Target, an ArsR-family transcriptional regulator: MKGTPIMNQKELEHDEIKILQETLLAEDEYTDLSMLFKMFADPTRLRIFTILSHQTVCVDDLAEILGMTQSAVSHQLASLRKMNLVRSSKVGKNAYYQLADSHVMQIFSQALDHVKE

Starting binder, a nanobody: QVQLQESGGGLVQPGGSLRLSCAASGDISSIDAVGWYRQAPGHQRELVAVKFFINGEIYTESVKGRFTISRDNARKMVYLQMNSLKPEDTAVYYCNAQTDFTGGDPDDDYEYWGQGTQVTVSS

In silico complex, binder last:
Amino acid sequence: MKGTPIMNQKELEHDEIKILQETLLAEDEYTDLSMLFKMFADPTRLRIFTILSHQTVCVDDLAEILGMTQSAVSHQLASLRKMNLVRSSKVGKNAYYQLADSHVMQIFSQALDHVKE
Amino acid sequence: QVQLQESGGGLVQPGGSLRLSCAASGDISSIDAVGWYRQAPGHQRELVAVKFFINGEIYTESVKGRFTISRDNARKMVYLQMNSLKPEDTAVYYCNAQTDFTGGDPDDDYEYWGQGTQVTVSS
């Protein structure tokens, strides 16, 4: 009999497997990418992203919109800023926060689109 | 390094309009906000308008409904359309750009200014 190999055989050639192995990222790049997605995996942060996807706001306004204390919102924003998910600008005495760039906006928007069907 | 150059200032009668332009050059990929400020003789520089890269605009109260900030990313231009001009709008207008500032401590390296353009509103 030969015509149906066992299901655990590889369909790719050995050199094709080696080429694909070489496309893997460095280990610290996977750590960084994993941490990025972990930052999105939080309902409070997703609410912040929802607001910032529509409007750049200061901490006081964001706290009022979300029904949170300024301290709690500031803590969340500090964590997001360390991960380059938000950025801030100073206007007068207030710091205004926006999503860090168009990539962050695209990641959030595509994830939201996927979930909403 | 970001470099900013304003143009479009001049003399105009009350009720008139002007459009200020600001050309940005250098490392502009990291600009998070652009704005216009003005300084009249004997006064401190004051905010006129700010436009954030992702979304949102801020206007000082005295110019709301009369001035509009806009941005053309393809041309690397920032504009200020000034309508219904009043004598109190007379000032040197400065273009401003900001990159992200670190933590709670502002860093002057995050902010860039143009040389200014004179706007004079007089009959």

The site centers on target strands spanning R87 to V91 and A95 to L99, flanked by helix and loop residues such as R81, T56 and D101. The nanobody reaches it with its three binding loops, CDR1, CDR2 and CDR3. Numbering is sequential along each chain, with no antibody scheme applied. The structures here are computed, so read every effect on binding as a prediction rather than a measurement. Each trial mutates the working design, the best binder so far.

Trial 1. D100 in CDR3 forms a salt bridge with target R81, rests against R87 and hydrogen-bonds to the S88 backbone. What does D100T do?

Prediction: The modelled interface deteriorates sharply, and no reliable pose emerges. Threonine is uncharged, so losing the pairing with target R81 is a likely cause.

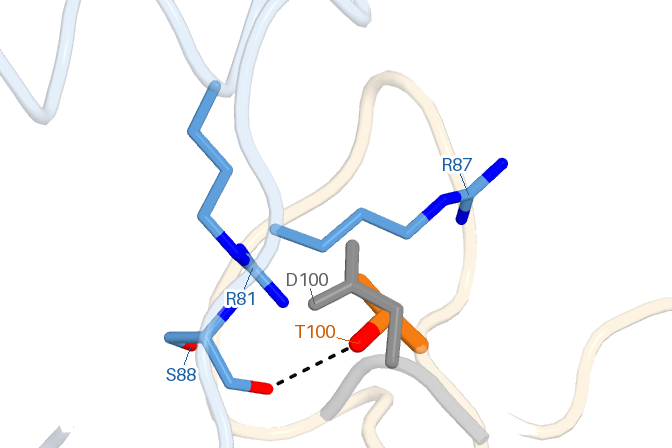
D100T near target R81, R87 and S88, with the old side chain gray, the new one orange and target residues blue. Throughout, dashed lines are the polar contacts of just the one model drawn; the text goes by what most predictions agree on, which may be fewer bonds.

Trial 2. In CDR2, F52 lies against target T56, S89, V91 and Y96, while I54 touches target D101 and Q98, bonding to the latter through its backbone. How do F52W and I54Y fare together?

Prediction: The variant is far inferior by the score, and its placement is uncertain. Two larger side chains may crowd the site, though either could be responsible.

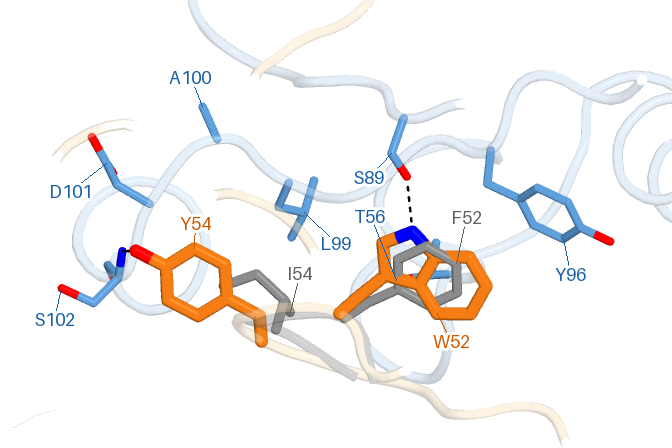
F52W and I54Y near target T56, S89, Y96 and D101.

Trial 3. D32 in CDR1 lies along target R87, forms a salt bridge with it and bonds to target Q98 through its backbone. What happens with D32L plus F52M, which replaces the ring beside target V91 and Y96?

Prediction: The pair is predicted to impair binding, leaving no dependable pose. Leucine offers target R87 no polar partner, and flexible methionine may fill the ring's space poorly.

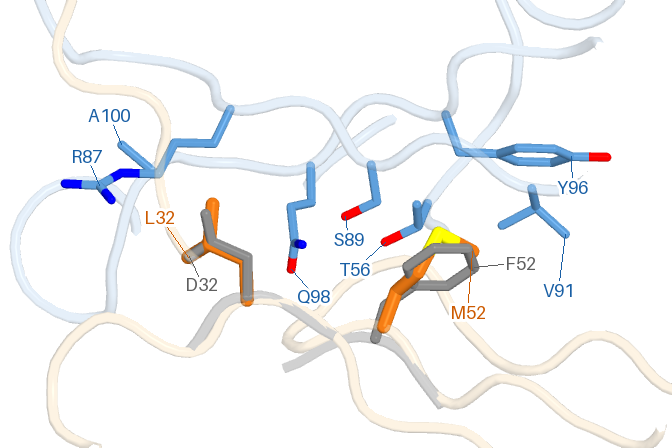
D32L and F52M, overlaid on the earlier pose, near target R87, V91 and Y96.

Trial 4. Binder F52 contacts target V91 and Y96, and binder I54 contacts target Q98 and D101. What follows from F52I with I54N?

Prediction: This design is predicted to bind much more weakly and cannot be placed with confidence. Both mutations plausibly remove nonpolar contact from CDR2.

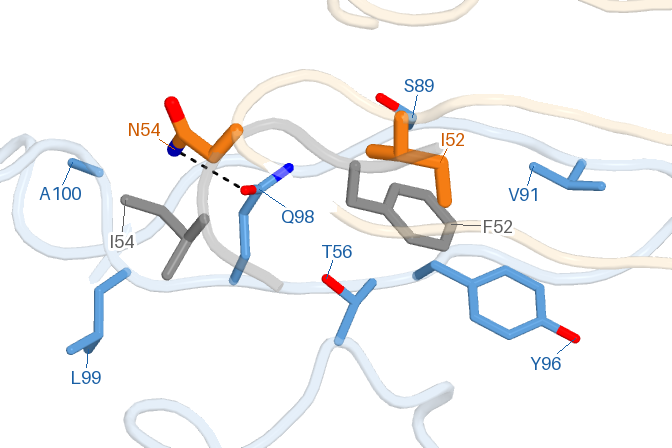
F52I and I54N near target T56, V91, Y96 and Q98.

Trial 5. In CDR3, F101 covers target S88, S89 and K90, whereas P106 has no persistent contact. What is the effect of F101T and P106V?

Prediction: The variant is inferior by the score, with an unresolved pose. Threonine may cover the strand less well, and removing proline may loosen the loop.

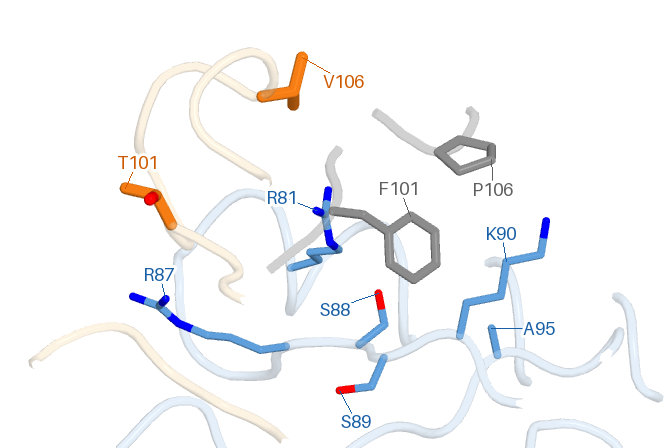
F101T and P106V, overlaid on the earlier pose, near target S88, S89 and K90.

Trial 6. How does F101D alone affect the binder, replacing that same ring over target S88 to K90?

Prediction: The modelled interface deteriorates, again without a trustworthy pose. Although target K90 offers a nearby positive charge, aspartate apparently cannot substitute for the nonpolar ring.

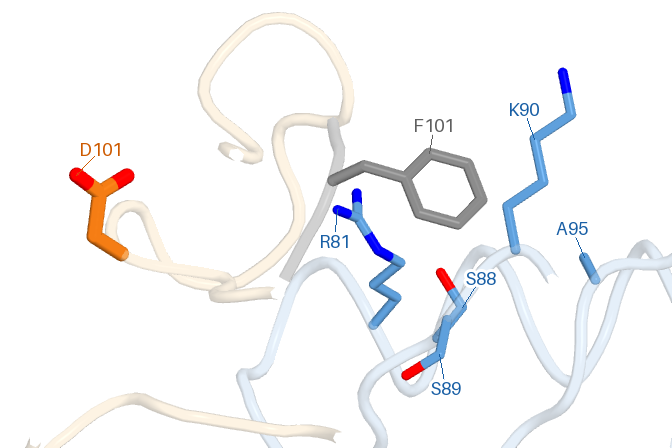
F101D, overlaid on the earlier pose, near target S88, S89 and K90.

Trial 7. A33 in CDR1 grazes target S89, which binder F101 also contacts. What comes of A33H and F101Y?

Prediction: Much weaker binding is predicted, and the pose is uncertain. Histidine may be too large for its position, or tyrosine's hydroxyl may be poorly accommodated.

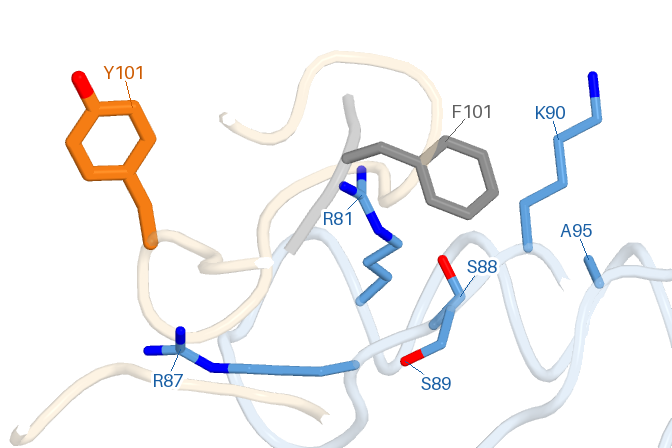
F101Y, overlaid on the earlier pose, near target S88, S89 and K90.

Trial 8. G56 in CDR2 only brushes target Q55, as Y110 in CDR3 does target K90. What do G56S and Y110Q change?

Prediction: The design is far inferior by the score and has no reliable pose. Such faint contacts do not explain the loss, but glycine may permit a loop shape that serine disfavors.

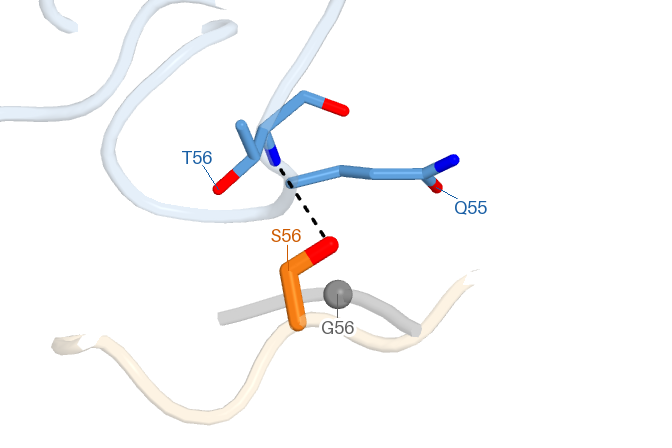
G56S near target Q55 and T56.

Trial 9. In CDR1, S30 makes marginal contact with target R87, and D32 pairs with its charge. How does the binder respond to S30G and D32T?

Prediction: It is predicted to bind more tightly, and both mutations enter the working design. The G30 backbone now bonds to target R87. T32 gives up the salt bridge, keeps the other contacts and adds a hydrogen bond to target S89. These new bonds may outweigh the lost charge pair and binder F101's lost contact with target K90, though neither mutation is tested alone.

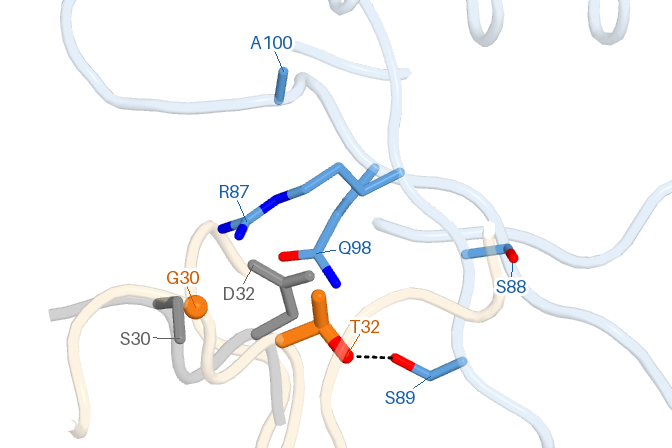
D32T and S30G near target R87, S89 and Q98.

Trial 10. Binder A33 sits at the edge of target S89, and binder F52 spans target T56, S89, V91 and Y96. What results from A33S with F52L?

Prediction: The modelled interface deteriorates greatly, leaving its pose in doubt. Every replacement of F52 has accompanied a loss, suggesting that phenylalanine fits particularly well, but each has come with another mutation.

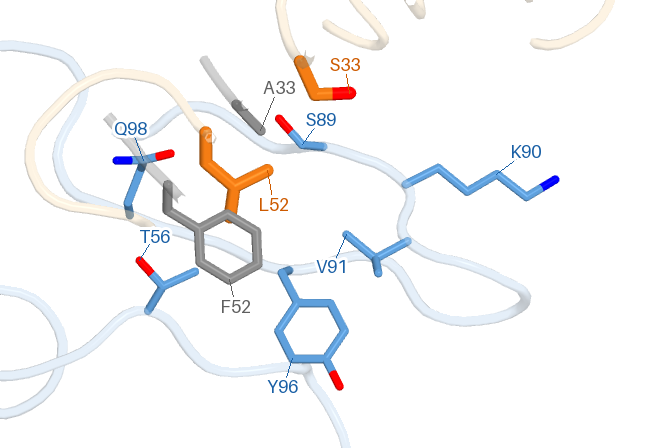
F52L and A33S near target T56, S89, V91 and Y96.

Trial 11. T102 in CDR3 makes only glancing contact with target R81. What does T102G do?

Prediction: This single mutation is predicted to improve binding and joins the working design. The G102 backbone bonds to target S88. Binder F101 gains a backbone-to-backbone bond with target S88 and regains target K90, while binder D100 settles against target R81. Glycine probably lets the loop lie closer to the strand.

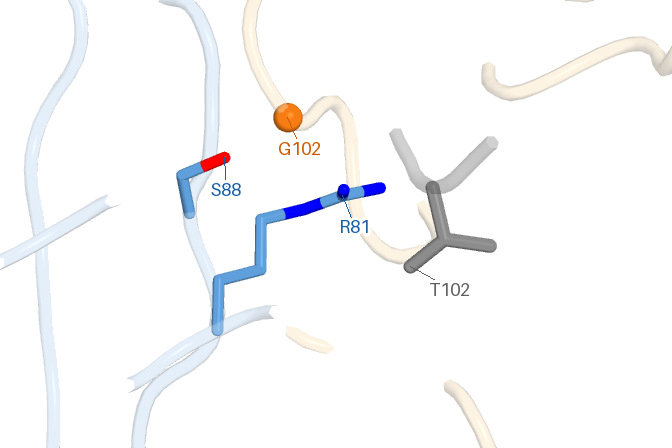
T102G near target R81 and S88, with the old binder overlaid on the new pose.

Trial 12. Binder T32 contacts target R87, S89 and Q98, and binder I54 leans on target Q98 and D101. How do T32Q and I54N compare with the working design?

Prediction: They are far inferior by the score. Q32 lacks the bond to target S89, and N54 trades packing for a hydrogen bond to target T56. Binder N55 also loses its bonds to the target L52 and S53 backbones and its contact with Q55, suggesting that CDR2 shifts unfavorably.

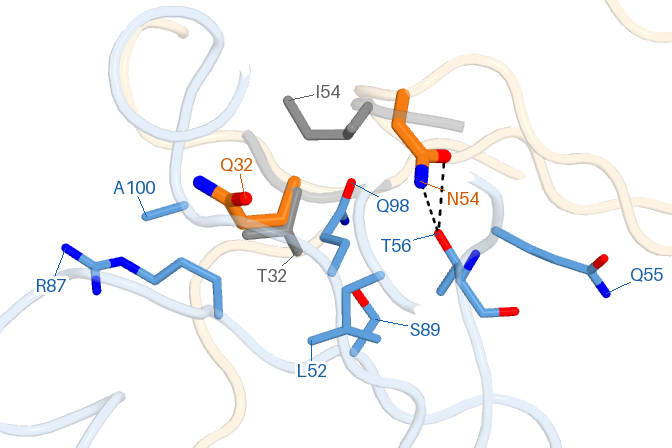
I54N and T32Q near target L52, T56, R87, S89 and Q98.

Trial 13. Binder I54 rests on target Q98 and D101, and the binder G102 backbone bonds to target S88. What happens with I54T and G102Y?

Prediction: The variant is predicted to bind far more weakly. T54 adds a bond to target Q98 but leaves target D101. Y102 keeps the backbone bond and spreads over target R81, S88, A95 and Y97, while binder D100 loses its salt bridge to R81. That loss may outweigh the added contacts.

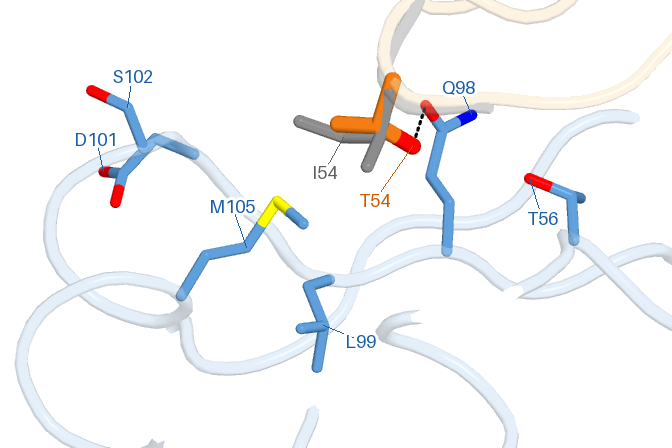
I54T near target T56, Q98 and D101.

Trial 14. F53 in CDR2 bonds to target Q98 through its backbone, and binder F101 engages target S88, S89 and K90. What is the result of F53S and F101L?

Prediction: The score is essentially unchanged, so the working design stays. Binder S53 keeps the backbone bond. L101 leaves the strand and just grazes target N84, and binder G102 loses its bond to target S88. A new salt bridge from binder D109 to target R81 may compensate.

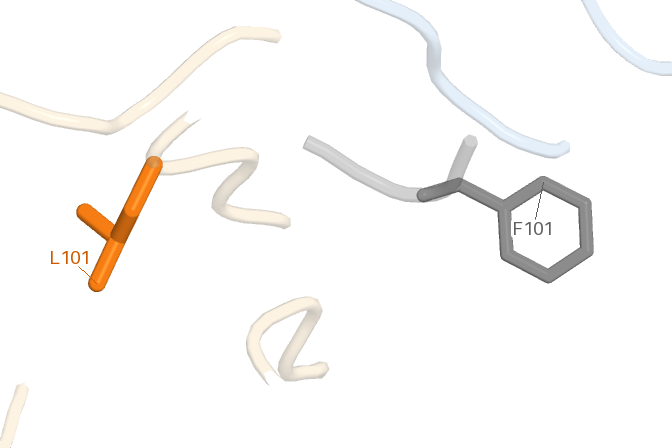
F101L, with the old binder overlaid on the new pose and no target residue close enough to draw.

Trial 15. Binder T32 hydrogen-bonds to target S89, and I58 in CDR2 touches target V91 and Y96. What follows from T32D and I58R?

Prediction: The pair is predicted to impair binding severely. D32 restores the salt bridge to target R87 but loses the S89 bond. R58 packs against and bonds to target Y96 but leaves V91. The added charges may cost more to bury than their new bonds repay.

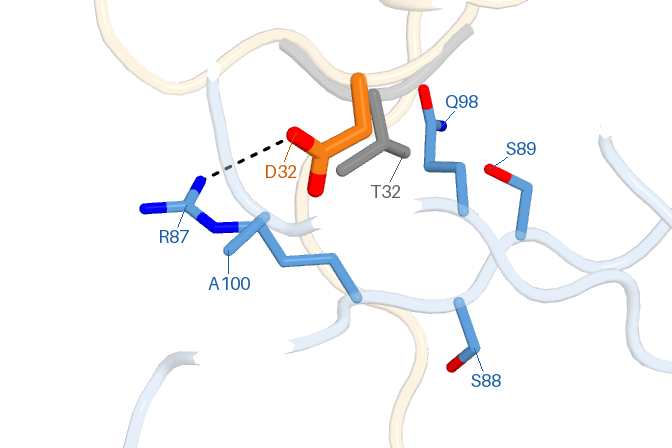
T32D near target R87, S89 and Q98.

Trial 16. Binder T32 and F101 both contact target S89 and its neighbors. How does T32D fare alongside F101L?

Prediction: The modelled interface deteriorates steeply. D32 again exchanges the target S89 bond for the R87 salt bridge, and L101 makes no lasting contact. Binder Q98 and G102 also lose strand contacts, while binder D109 pairs with target R81 and binder I54 reaches target L99. Since F101L appears in an unchanged outcome in trial 14, suspicion falls on T32D, although F53S could have masked a cost there.

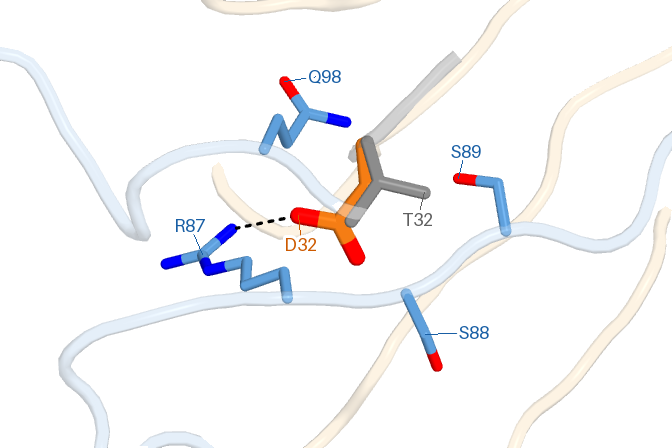
T32D near target R87, S88, S89 and Q98.

Trial 17. Binder F53 contacts target Q98 through its backbone, and D108 in CDR3 has no consistent contact. What do F53S and D108N do?

Prediction: The variant is superior by the score and becomes the working design. Binder S53 preserves the backbone bond, and N108 remains off the target. Binder Y110 now rests on target K90, while binder I58 loses target V91. The mutated residues' own contacts do not explain the gain, which may be indirect.

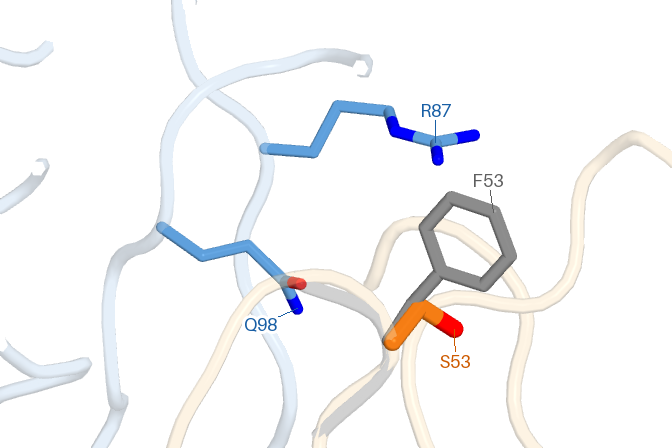
F53S near target R87 and Q98.

Trial 18. Binder T32 contacts target R87, S89 and Q98, and binder F101 now reaches target A95 as well as S88 to K90. What is the effect of T32Q and F101W?

Prediction: Weaker binding is predicted. Both residues keep the old contacts and add contact with target S88, and binder S53 gains a bond to target Q98. However, binder G30 loses its bond to target R87, binder Q98 stops packing against S89, and binder Y110 leaves K90. The larger side chains may displace their neighbors.

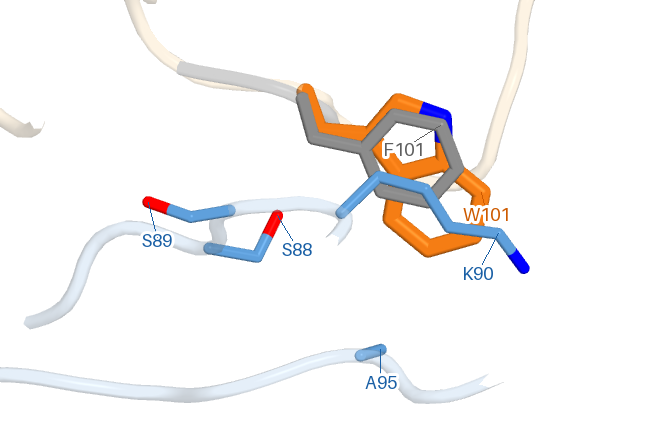
F101W near target S88, S89, K90 and A95.

The best design overall comes from trial 17 and carries S30G, D32T, F53S, T102G and D108N. It is far superior to the start by the score, though its modelled interface is only moderately certain.

Final binder: QVQLQESGGGLVQPGGSLRLSCAASGDISGITAVGWYRQAPGHQRELVAVKFSINGEIYTESVKGRFTISRDNARKMVYLQMNSLKPEDTAVYYCNAQTDFGGGDPDNDYEYWGQGTQVTVSS

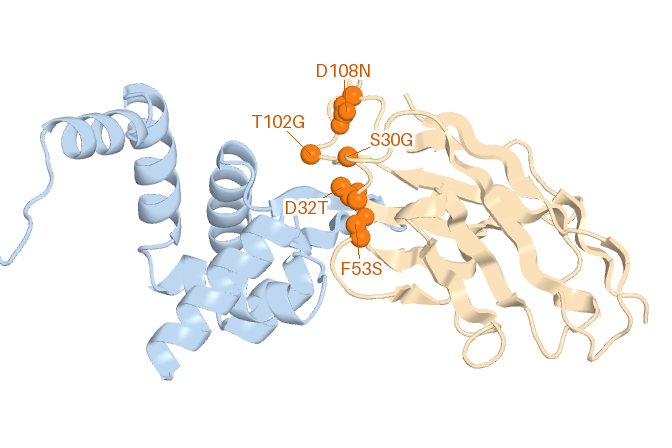
The final complex, with the target pale blue, the binder pale orange and side chains that differ from the start as orange spheres.

For this target, the predictions favor a binder that lies close along the R87 to V91 strand. In CDR3, that means an acidic D100 facing target R81, phenylalanine at 101 over target S89 and K90, and glycine at 102 to help the backbone reach target S88. In CDR1, they favor glycine at 30 paired with a small, neutral hydrogen-bonding threonine at 32.

In CDR2, the favored designs keep F52 against target V91 and Y96, nonpolar I54 and I58, and N55 bonding to the backbone of target L52, S53 and T56. Binder position 53 contributes through its backbone and tolerates serine. Most of these preferences rest on paired mutations and are correspondingly tentative.

The predictions argue against removing the binder's charge at 100, putting aspartate at 101, or adding bulk at 32, 52 or 102. An extra salt bridge or a broader contact tends not to help when it comes at the expense of existing ones.